The target was Activator of Hsp90 ATPase homologue 1/2-like C-terminal domain-containing protein.

Target sequence: MSLAPIVHELRLACPVEVAFDTYVDRIGEWWPPGYADDARSFTGLVVEPVVGGRVVASHGADERVWGRVTLWERATHLAHTFTPGQPPGRASLVRVDLRPSATGTAVRFEHGGWAPGSERVRSRFTGWPRILSRYAHLAEHPDPEK

Starting binder sequence: MKEEILKFLKEELEEQKEYYEDPEELYEAALESMFSDAEYKFPDYEELSEEDFEEVYDRFEEYLKKRLKELLKER

The two are predicted to dock like this:
Amino acid sequence: MSLAPIVHELRLACPVEVAFDTYVDRIGEWWPPGYADDARSFTGLVVEPVVGGRVVASHGADERVWGRVTLWERATHLAHTFTPGQPPGRASLVRVDLRPSATGTAVRFEHGGWAPGSERVRSRFTGWPRILSRYAHLAEHPDPEK
Amino acid sequence: MKEEILKFLKEELEEQKEYYEDPEELYEAALESMFSDAEYKFPDYEELSEEDFEEVYDRFEEYLKKRLKELLKER
Repeated sequence: MSLAPIVHELRLACPVEVAFDTYVDRIGEWWPPGYADDARSFTGLVVEPVVGGRVVASHGADERVWGRVTLWERATHLAHTFTPGQPPGRASLVRVDLRPSATGTAVRFEHGGWAPGSERVRSRFTGWPRILSRYAHLAEHPDPEK
Repeated sequence: MKEEILKFLKEELEEQKEYYEDPEELYEAALESMFSDAEYKFPDYEELSEEDFEEVYDRFEEYLKKRLKELLKER
């Protein structure tokens, strides 16, 4: 029996290209250091823009691979595996779907791909609202000149 | 290995807690972040059984809940 993905829906006051680029090109700016591997040494997070590309957190010179890109369709869909916060050898899937709307962009964030028996693991991912609120703010205010 | 990881997590909590202003954020992040950092810190981490992983997780979570109560009482 498969577990349903964790779902978060966002309505962003920005064009879909901005929403997509903010998510993938500026993830290192909006990802909270406290949700990385070590808040004190976190220096960046990168999504390589190609299927098979890496999702890599940096802690100085050390690189930590969080997952690999499985879907890349600019401004509409992306997906990557996600391994943080799980027992060794387990992975999950993050999927982001974007579409233009009358007031900007509708974004659907999903964290799923749960292996059988992952109920406890799934229940632990309660931080996405906080993480995604930083993304949403940056997407709507990408150039904080003042 | 369980005791070493648990000790590491407790130490990391004490060293990192000041980077969080919201106790709820610290609770959420500690269970994801500091546990993930243990995988980086311990070369033999992949040999950890799921049973031992869950035990360490439960013991750290209990410690974290107690510690957060103490921090809230300090004003």

All structures and binding effects described here were predicted by computation, and none was measured experimentally.

## Candidate 1: Tyr57→Glu

Tyr57→Glu replaced an aromatic residue in the binder's third helix that rested against target Arg124. The edit was predicted to impair binding severely, and the starting design remained the current lead. The candidate could not be placed reliably on the target. Although glutamate can pair with arginine, its charge apparently did not make up for the loss of the broad tyrosine ring.

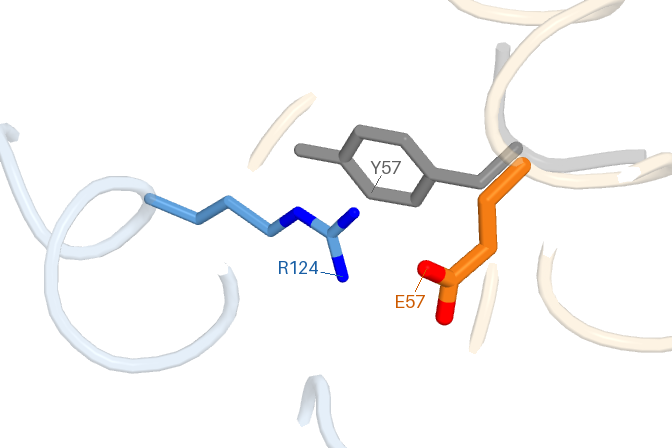
Tyr57→Glu beside target Arg124, overlaid on the earlier design's pose, with the old side chain in gray, the new one in orange and target residues in blue. These views use one predicted model apiece and draw its polar contacts as dashes; the text goes by what most predictions agree on, which may be fewer bonds.

## Candidate 2: Asp58→Glu

Binder Asp58, also in helix 3, formed a salt bridge with target Arg120, and Asp58→Glu lengthened it by a methylene group. This candidate came out far behind in the prediction, with no dependable binding arrangement. Since the charge was unchanged, the reach and geometry of aspartate may have mattered.

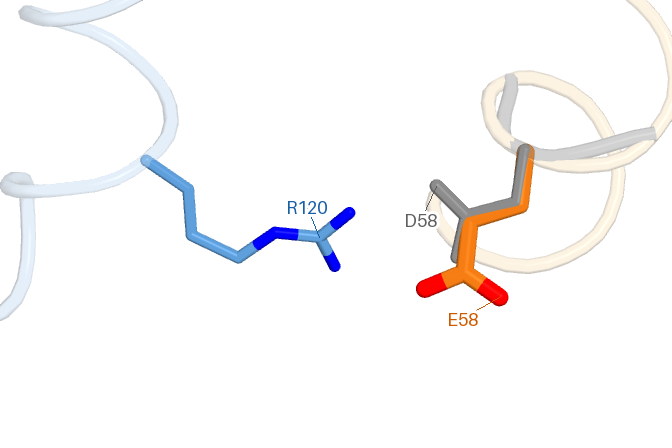
Asp58→Glu and target Arg120, with the candidate superimposed on the earlier design's pose.

## Candidate 3: Tyr45→Met

In the binder loop between helices 2 and 3, Tyr45→Met exchanged a ring that lay against target Pro88 for a flexible chain. The edit was predicted to be damaging and was dropped. The binder's placement became uncertain. Aromatic rings often stack well against proline, and methionine may have been a poor substitute for that flat surface.

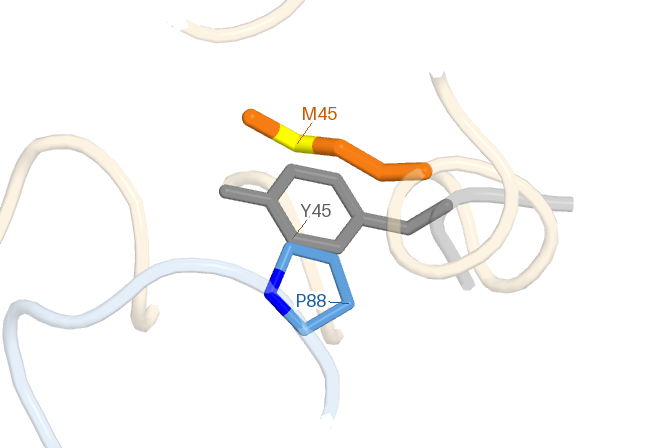
Tyr45→Met near target Pro88, shown in the earlier design's pose.

## Candidate 4: Tyr40→Lys

Tyr40→Lys altered a residue in the binder's second helix that hydrogen-bonded to target Asp62 and leaned against both Asp62 and Arg64. The prediction put it far behind the current lead, and no reliable complex emerged. Lysine could in principle have paired with Asp62, but losing the ring and bringing a positive charge toward Arg64 probably outweighed that.

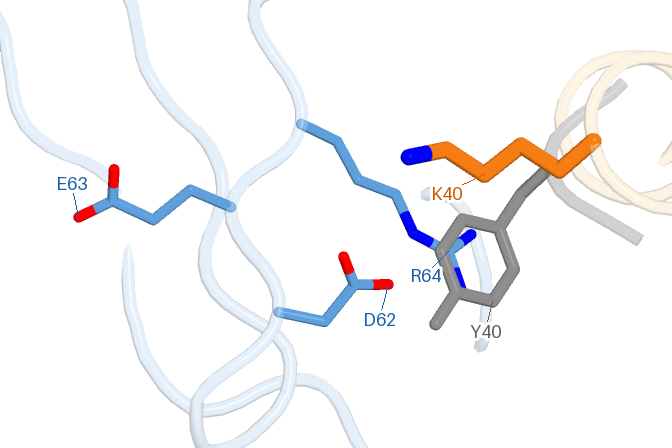
Tyr40→Lys with target Asp62, Glu63 and Arg64.

## Candidate 5: Asp58→Leu

Asp58→Leu put a nonpolar side chain in place of the binder aspartate that paired with target Arg120. It was predicted to be highly damaging and left the binding mode unresolved. Leucine cannot form a salt bridge. Together with the glutamate result, this suggested that the position needed both a negative charge and a short side chain.

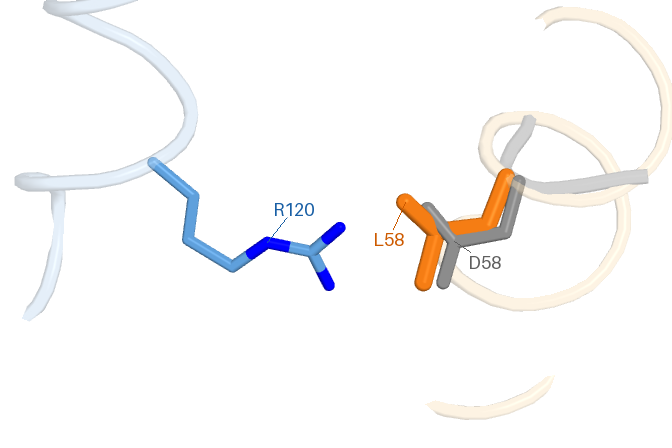
Asp58→Leu beside target Arg120, overlaid on the earlier design's pose.

## Candidate 6: Ala29→Tyr

Binder Ala29, in helix 2, sat against target Tyr35, and Ala29→Tyr greatly enlarged it. The candidate came out behind in the prediction. Its position on the target was too uncertain to assign new contacts, but a bulky ring may have crowded a spot where alanine let the helix approach closely.

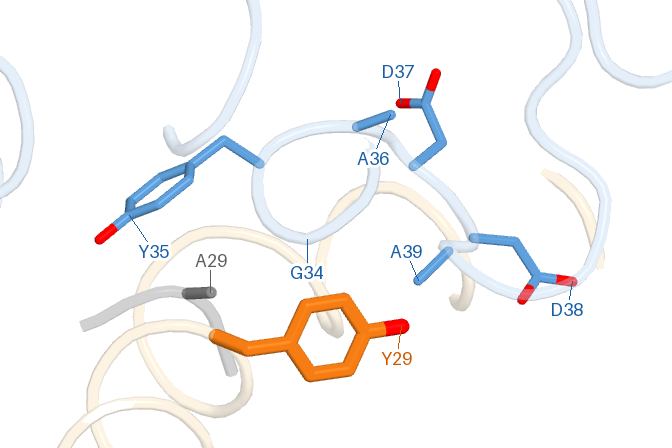
Ala29→Tyr with the target loop from Gly34 to Ala39.

## Candidate 7: Glu28→Thr and Tyr40→Lys

This candidate combined Glu28→Thr and Tyr40→Lys in helix 2. Binder Glu28 had hydrogen-bonded to target Tyr35, touched Thr126 and formed a salt bridge with Arg130, while binder Tyr40 had engaged target Asp62 and Arg64. The pair was predicted to impair binding greatly and gave no trustworthy placement. Tyr40→Lys had been very damaging alone, so the effect of threonine at position 28 could not be judged.

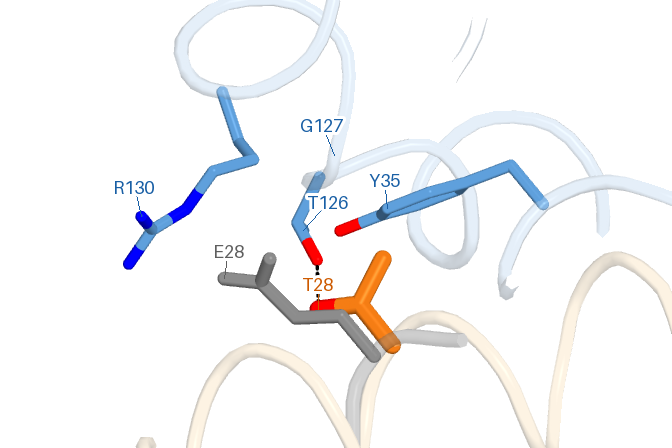
Glu28→Thr with target Tyr35, Thr126, Gly127 and Arg130.

## Candidate 8: Tyr40→Phe

Tyr40→Phe removed the binder hydroxyl that could hydrogen-bond to target Asp62, while keeping the ring beside Arg64. The edit was predicted to be tolerated, with about no change, and the starting design stayed the current lead. The new phenylalanine contacted target Asp37 and Arg64. Set against the lysine result, this suggested that the ring mattered more than the hydrogen bond.

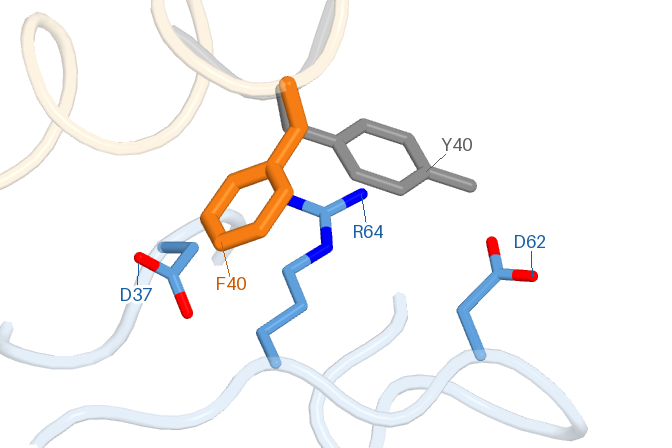
Tyr40→Phe with target Asp37, Asp62 and Arg64.

## Candidate 9: Gln16→Arg and Ser33→Met

Gln16→Arg changed a helix 1 residue of the binder that hydrogen-bonded to the backbone of target Ala39 and touched Arg40. Ser33→Met changed a helix 2 residue that hydrogen-bonded to the backbone of target Gly34 and Ala36 and touched Tyr35. Together they were predicted to improve binding, and this candidate became the current lead.

Binder Arg16 formed a salt bridge with target Asp38 and a hydrogen bond to the backbone of target Asp37, although it also lay against the positively charged Arg40. Binder Met33 reached target Tyr35, Ala36, Trp66 and Pro84, and binder Ser36 gained contact with that same proline. Both the charge pairing and the wider nonpolar contact were plausible contributors, but neither edit was tested alone.

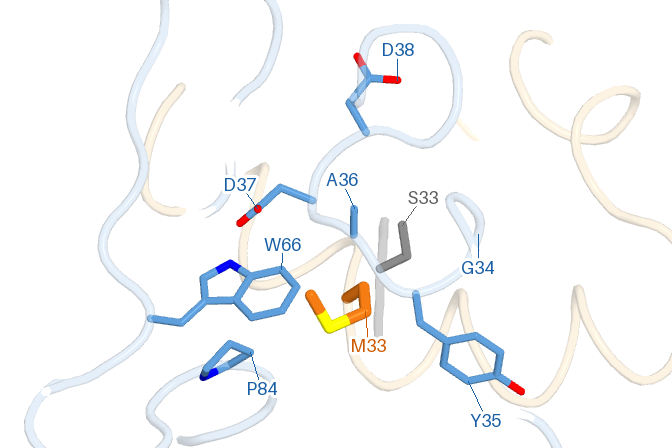
Ser33→Met with target Gly34 to Asp38, Trp66 and Pro84.

## Candidate 10: Arg16→Gln and Tyr40→Trp

Arg16→Gln removed the binder arginine that paired with target Asp38. Alongside it, Tyr40→Trp enlarged a ring that, in the current lead, touched target Arg64 and hydrogen-bonded to the backbone of Val65. The candidate came out behind in the prediction, and neither edit was kept.

Binder Gln16 returned to its contacts with target Ala39 and Arg40, while binder Trp40 stayed against target Arg64 without the hydrogen bond. Losing the salt bridge, losing the hydrogen bond or fitting a larger ring could each have contributed.

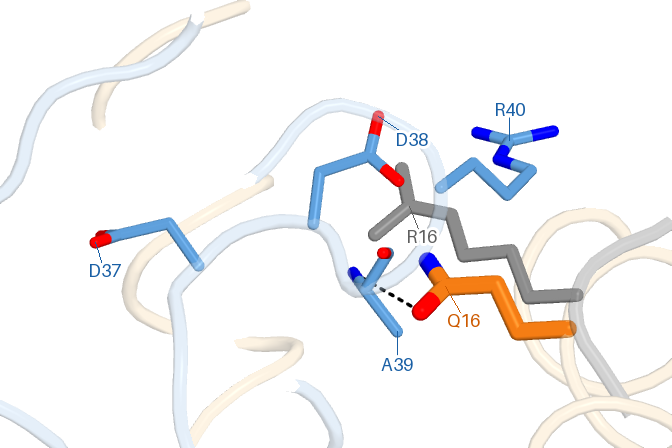
Arg16→Gln with target Asp37, Asp38, Ala39 and Arg40.

## Candidate 11: Glu32→Asp and Ser36→Glu

Glu32→Asp and Ser36→Glu changed neighboring turns of helix 2. Binder Glu32 had touched target Arg124 and Phe125 and hydrogen-bonded to the backbone of Gly85 and Thr126. Binder Ser36 had hydrogen-bonded to target Asp37 and touched Pro84. The combination was predicted to be severely damaging, and no convincing bound arrangement was found. Aspartate may have been too short at position 32, and glutamate at position 36 may have been crowded or repelled by target Asp37.

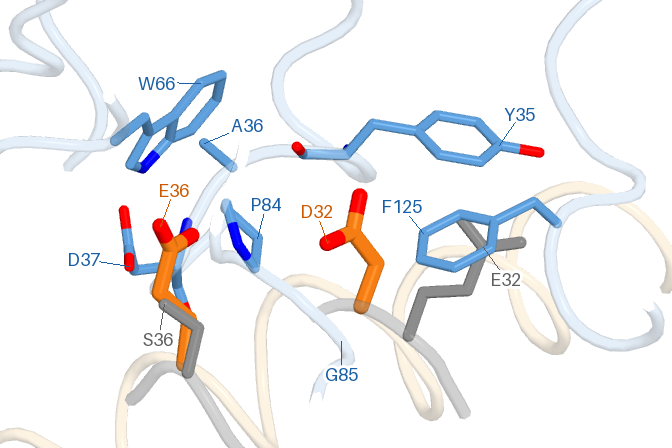
Glu32→Asp and Ser36→Glu overlaid on the earlier design's pose, with target Tyr35, Ala36, Asp37, Trp66, Pro84, Gly85 and Phe125.

## Candidate 12: Tyr19→Gln and Glu32→Asp

Tyr19→Gln replaced a binder ring in helix 1 that touched target Arg40, and Glu32→Asp again shortened the residue facing target Gly85 and Arg124 to Thr126. In the prediction, this candidate fell far behind the current lead.

Binder Gln19 still touched target Arg40, but binder Asp32 kept only target Phe125. Elsewhere, binder Arg16 lost its salt bridge with target Asp38, and binder Tyr57 gained a hydrogen bond to target Arg124. Reduced reach at position 32 was again a plausible cause, though that edit was never isolated.

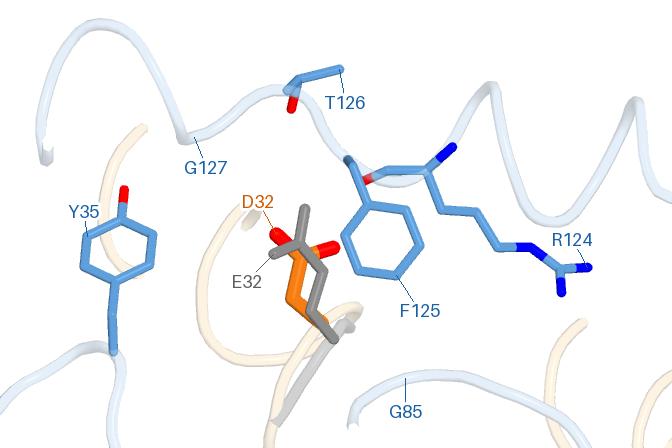
Glu32→Asp with target Tyr35, Gly85 and Arg124 to Gly127.

## Candidate 13: Phe53→Leu

Binder Phe53, in helix 3, lay against target Gln86 and Pro87, and Phe53→Leu made it smaller while keeping it hydrophobic. The edit was predicted to improve binding greatly and was carried forward in the current lead, alongside Arg16 and Met33.

The leucine touched only target Pro87. Binder Glu21 gained a salt bridge with target Arg130, and binder Glu46 met target Pro88, while binder Glu28 and Glu50 lost their packing against target Tyr35 and Pro87, respectively. A smaller side chain may have let the binder settle more comfortably, but the contacts did not explain the size of the gain.

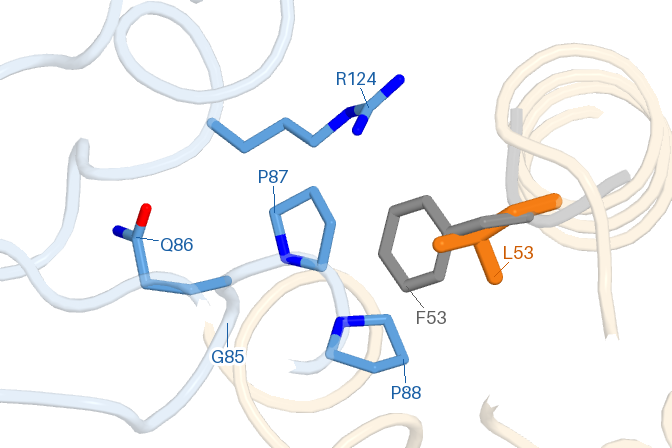
Phe53→Leu with target Gly85 to Pro88 and Arg124.

## Candidate 14: Tyr57→Met

Tyr57→Met substituted a flexible, nonpolar chain for the binder ring beside target Arg124. A large impairment of binding was predicted. Methionine still touched Arg124, but contacts disappeared between binder Tyr19 and target Ala39, binder Glu32 and target Arg124, and binder Tyr40 and target Asp62. With glutamate also damaging here, the likely requirement was tyrosine's flat ring, which can stack against arginine's charged end.

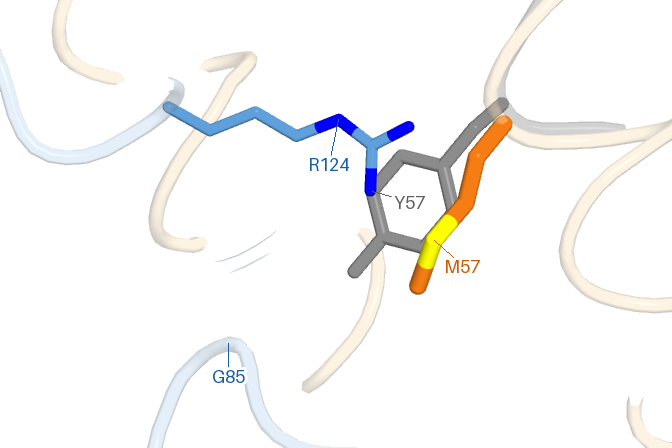
Tyr57→Met with target Gly85 and Arg124.

## Candidate 15: Glu15→Trp and Glu32→Gln

Glu15→Trp enlarged a helix 1 residue of the binder that only grazed target Arg40. Glu32→Gln neutralized one that now touched target Tyr35, Arg124 and Phe125 and hydrogen-bonded to the backbone of Thr126 and Gly127. The pair came out far behind in the prediction.

Binder Trp15 lay against target Ala39 and Arg40, and binder Gln32 retained target Tyr35, Phe125 and Gly127. Binder Arg16 gave up target Asp37 and Asp38 for a hydrogen bond to the backbone of Gly34, while binder Glu25 gained a salt bridge with target Arg130. The tryptophan may have displaced its arginine neighbor, but the effects of the two edits could not be separated.

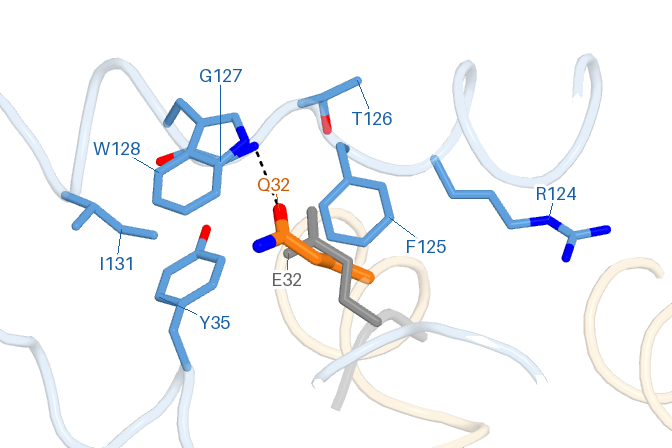
Glu32→Gln with target Tyr35, Arg124 to Trp128 and Ile131.

## Candidate 16: Glu46→Arg

Glu46→Arg reversed the charge of a binder loop residue touching target Pro88. The candidate came out about level with the current lead in the prediction and was not adopted. Arginine made the same contact, which suggested that charge mattered little beside this uncharged proline.

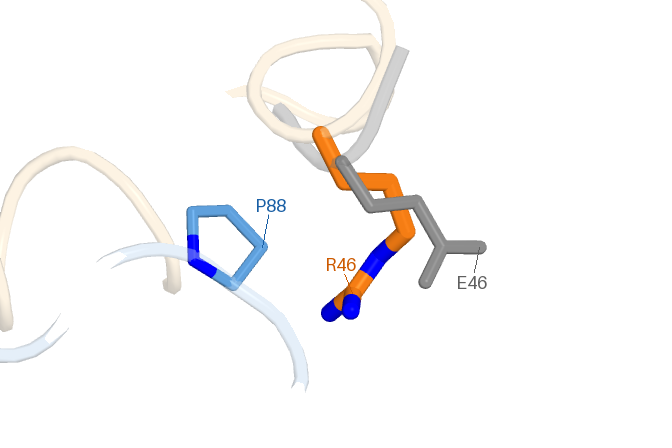
Glu46→Arg beside target Pro88.

## Candidate 17: Glu32→Met

Glu32→Met made a nonpolar residue of the binder glutamate that touched target Tyr35, Arg124 and Phe125 and hydrogen-bonded to the backbone of Thr126 and Gly127. The edit was predicted to be advantageous, and the candidate became the current lead.

Methionine nestled among target Tyr35, Phe82, Phe125, Trp128 and Ile131. Binder Tyr20 regained a hydrogen bond to the backbone of target Gly34, and binder Glu28 again rested against target Tyr35. On the other side of the balance, binder Glu21 lost its salt bridge, binder Tyr40 lost its hydrogen bond to target Asp62, and binder Glu12 approached the like-charged target Asp38. Burying methionine in this hydrophobic pocket probably outweighed the polar contacts given up.

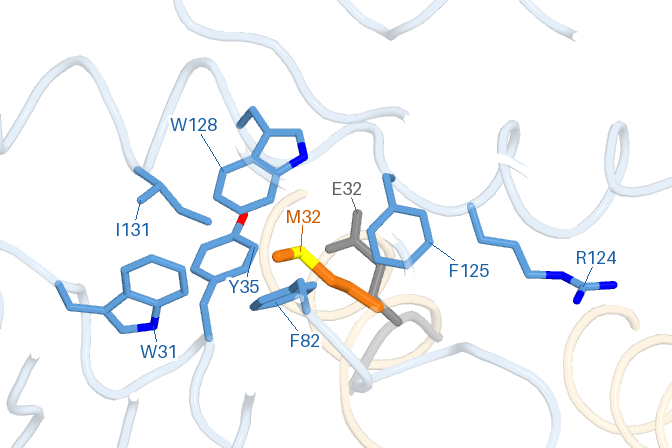
Glu32→Met with target Trp31, Tyr35, Phe82, Arg124, Phe125, Trp128 and Ile131.

## What the predictions favored

Candidate 17 was the best design overall. It carried Gln16→Arg, Glu32→Met, Ser33→Met and Phe53→Leu, came out far ahead of the starting design in the prediction, and had a confidently modelled interface.

Final binder sequence: MKEEILKFLKEELEERKEYYEDPEELYEAALMMMFSDAEYKFPDYEELSEEDLEEVYDRFEEYLKKRLKELLKER

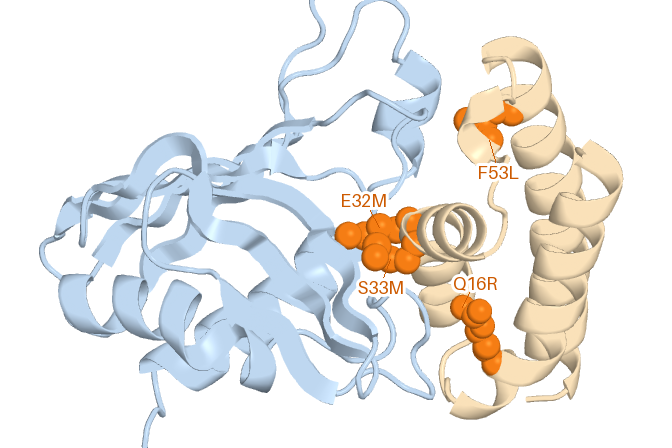
The whole final complex, with the target in pale blue, the binder in pale orange and side chains that differ from the start as orange spheres.

The predictions favored a hydrophobic center on binder helix 2. Flexible methionines at positions 32 and 33 both touched target Tyr35, with the first reaching toward Phe82, Phe125, Trp128 and Ile131 and the second toward Trp66 and Pro84. Nearby, a small residue suited binder position 29. Along the target's Pro87 and Pro88 loop, leucine was preferred to phenylalanine at binder position 53 and tyrosine to methionine at 45, while 46 accepted either charge.

Around that center, the favored design met the target's arginines with rings and acids: tyrosine or phenylalanine at binder position 40 against Arg64, tyrosine at 57 against Arg124, and aspartate at 58 against Arg120. Binder Asp22, Glu28, Glu50 and Glu54 also formed salt bridges, though their individual value was not established. Binder Arg16 complemented target Asp38, but its predicted benefit was seen only together with Met33.

The predictions argued against removing the rings at binder positions 40, 45 and 57, placing a bulky residue at 29, or replacing Asp58, even with glutamate. On the less certain evidence of paired edits, they also disfavored aspartate at 32, glutamate at 36, and changes that drew binder Arg16 away from target Asp38.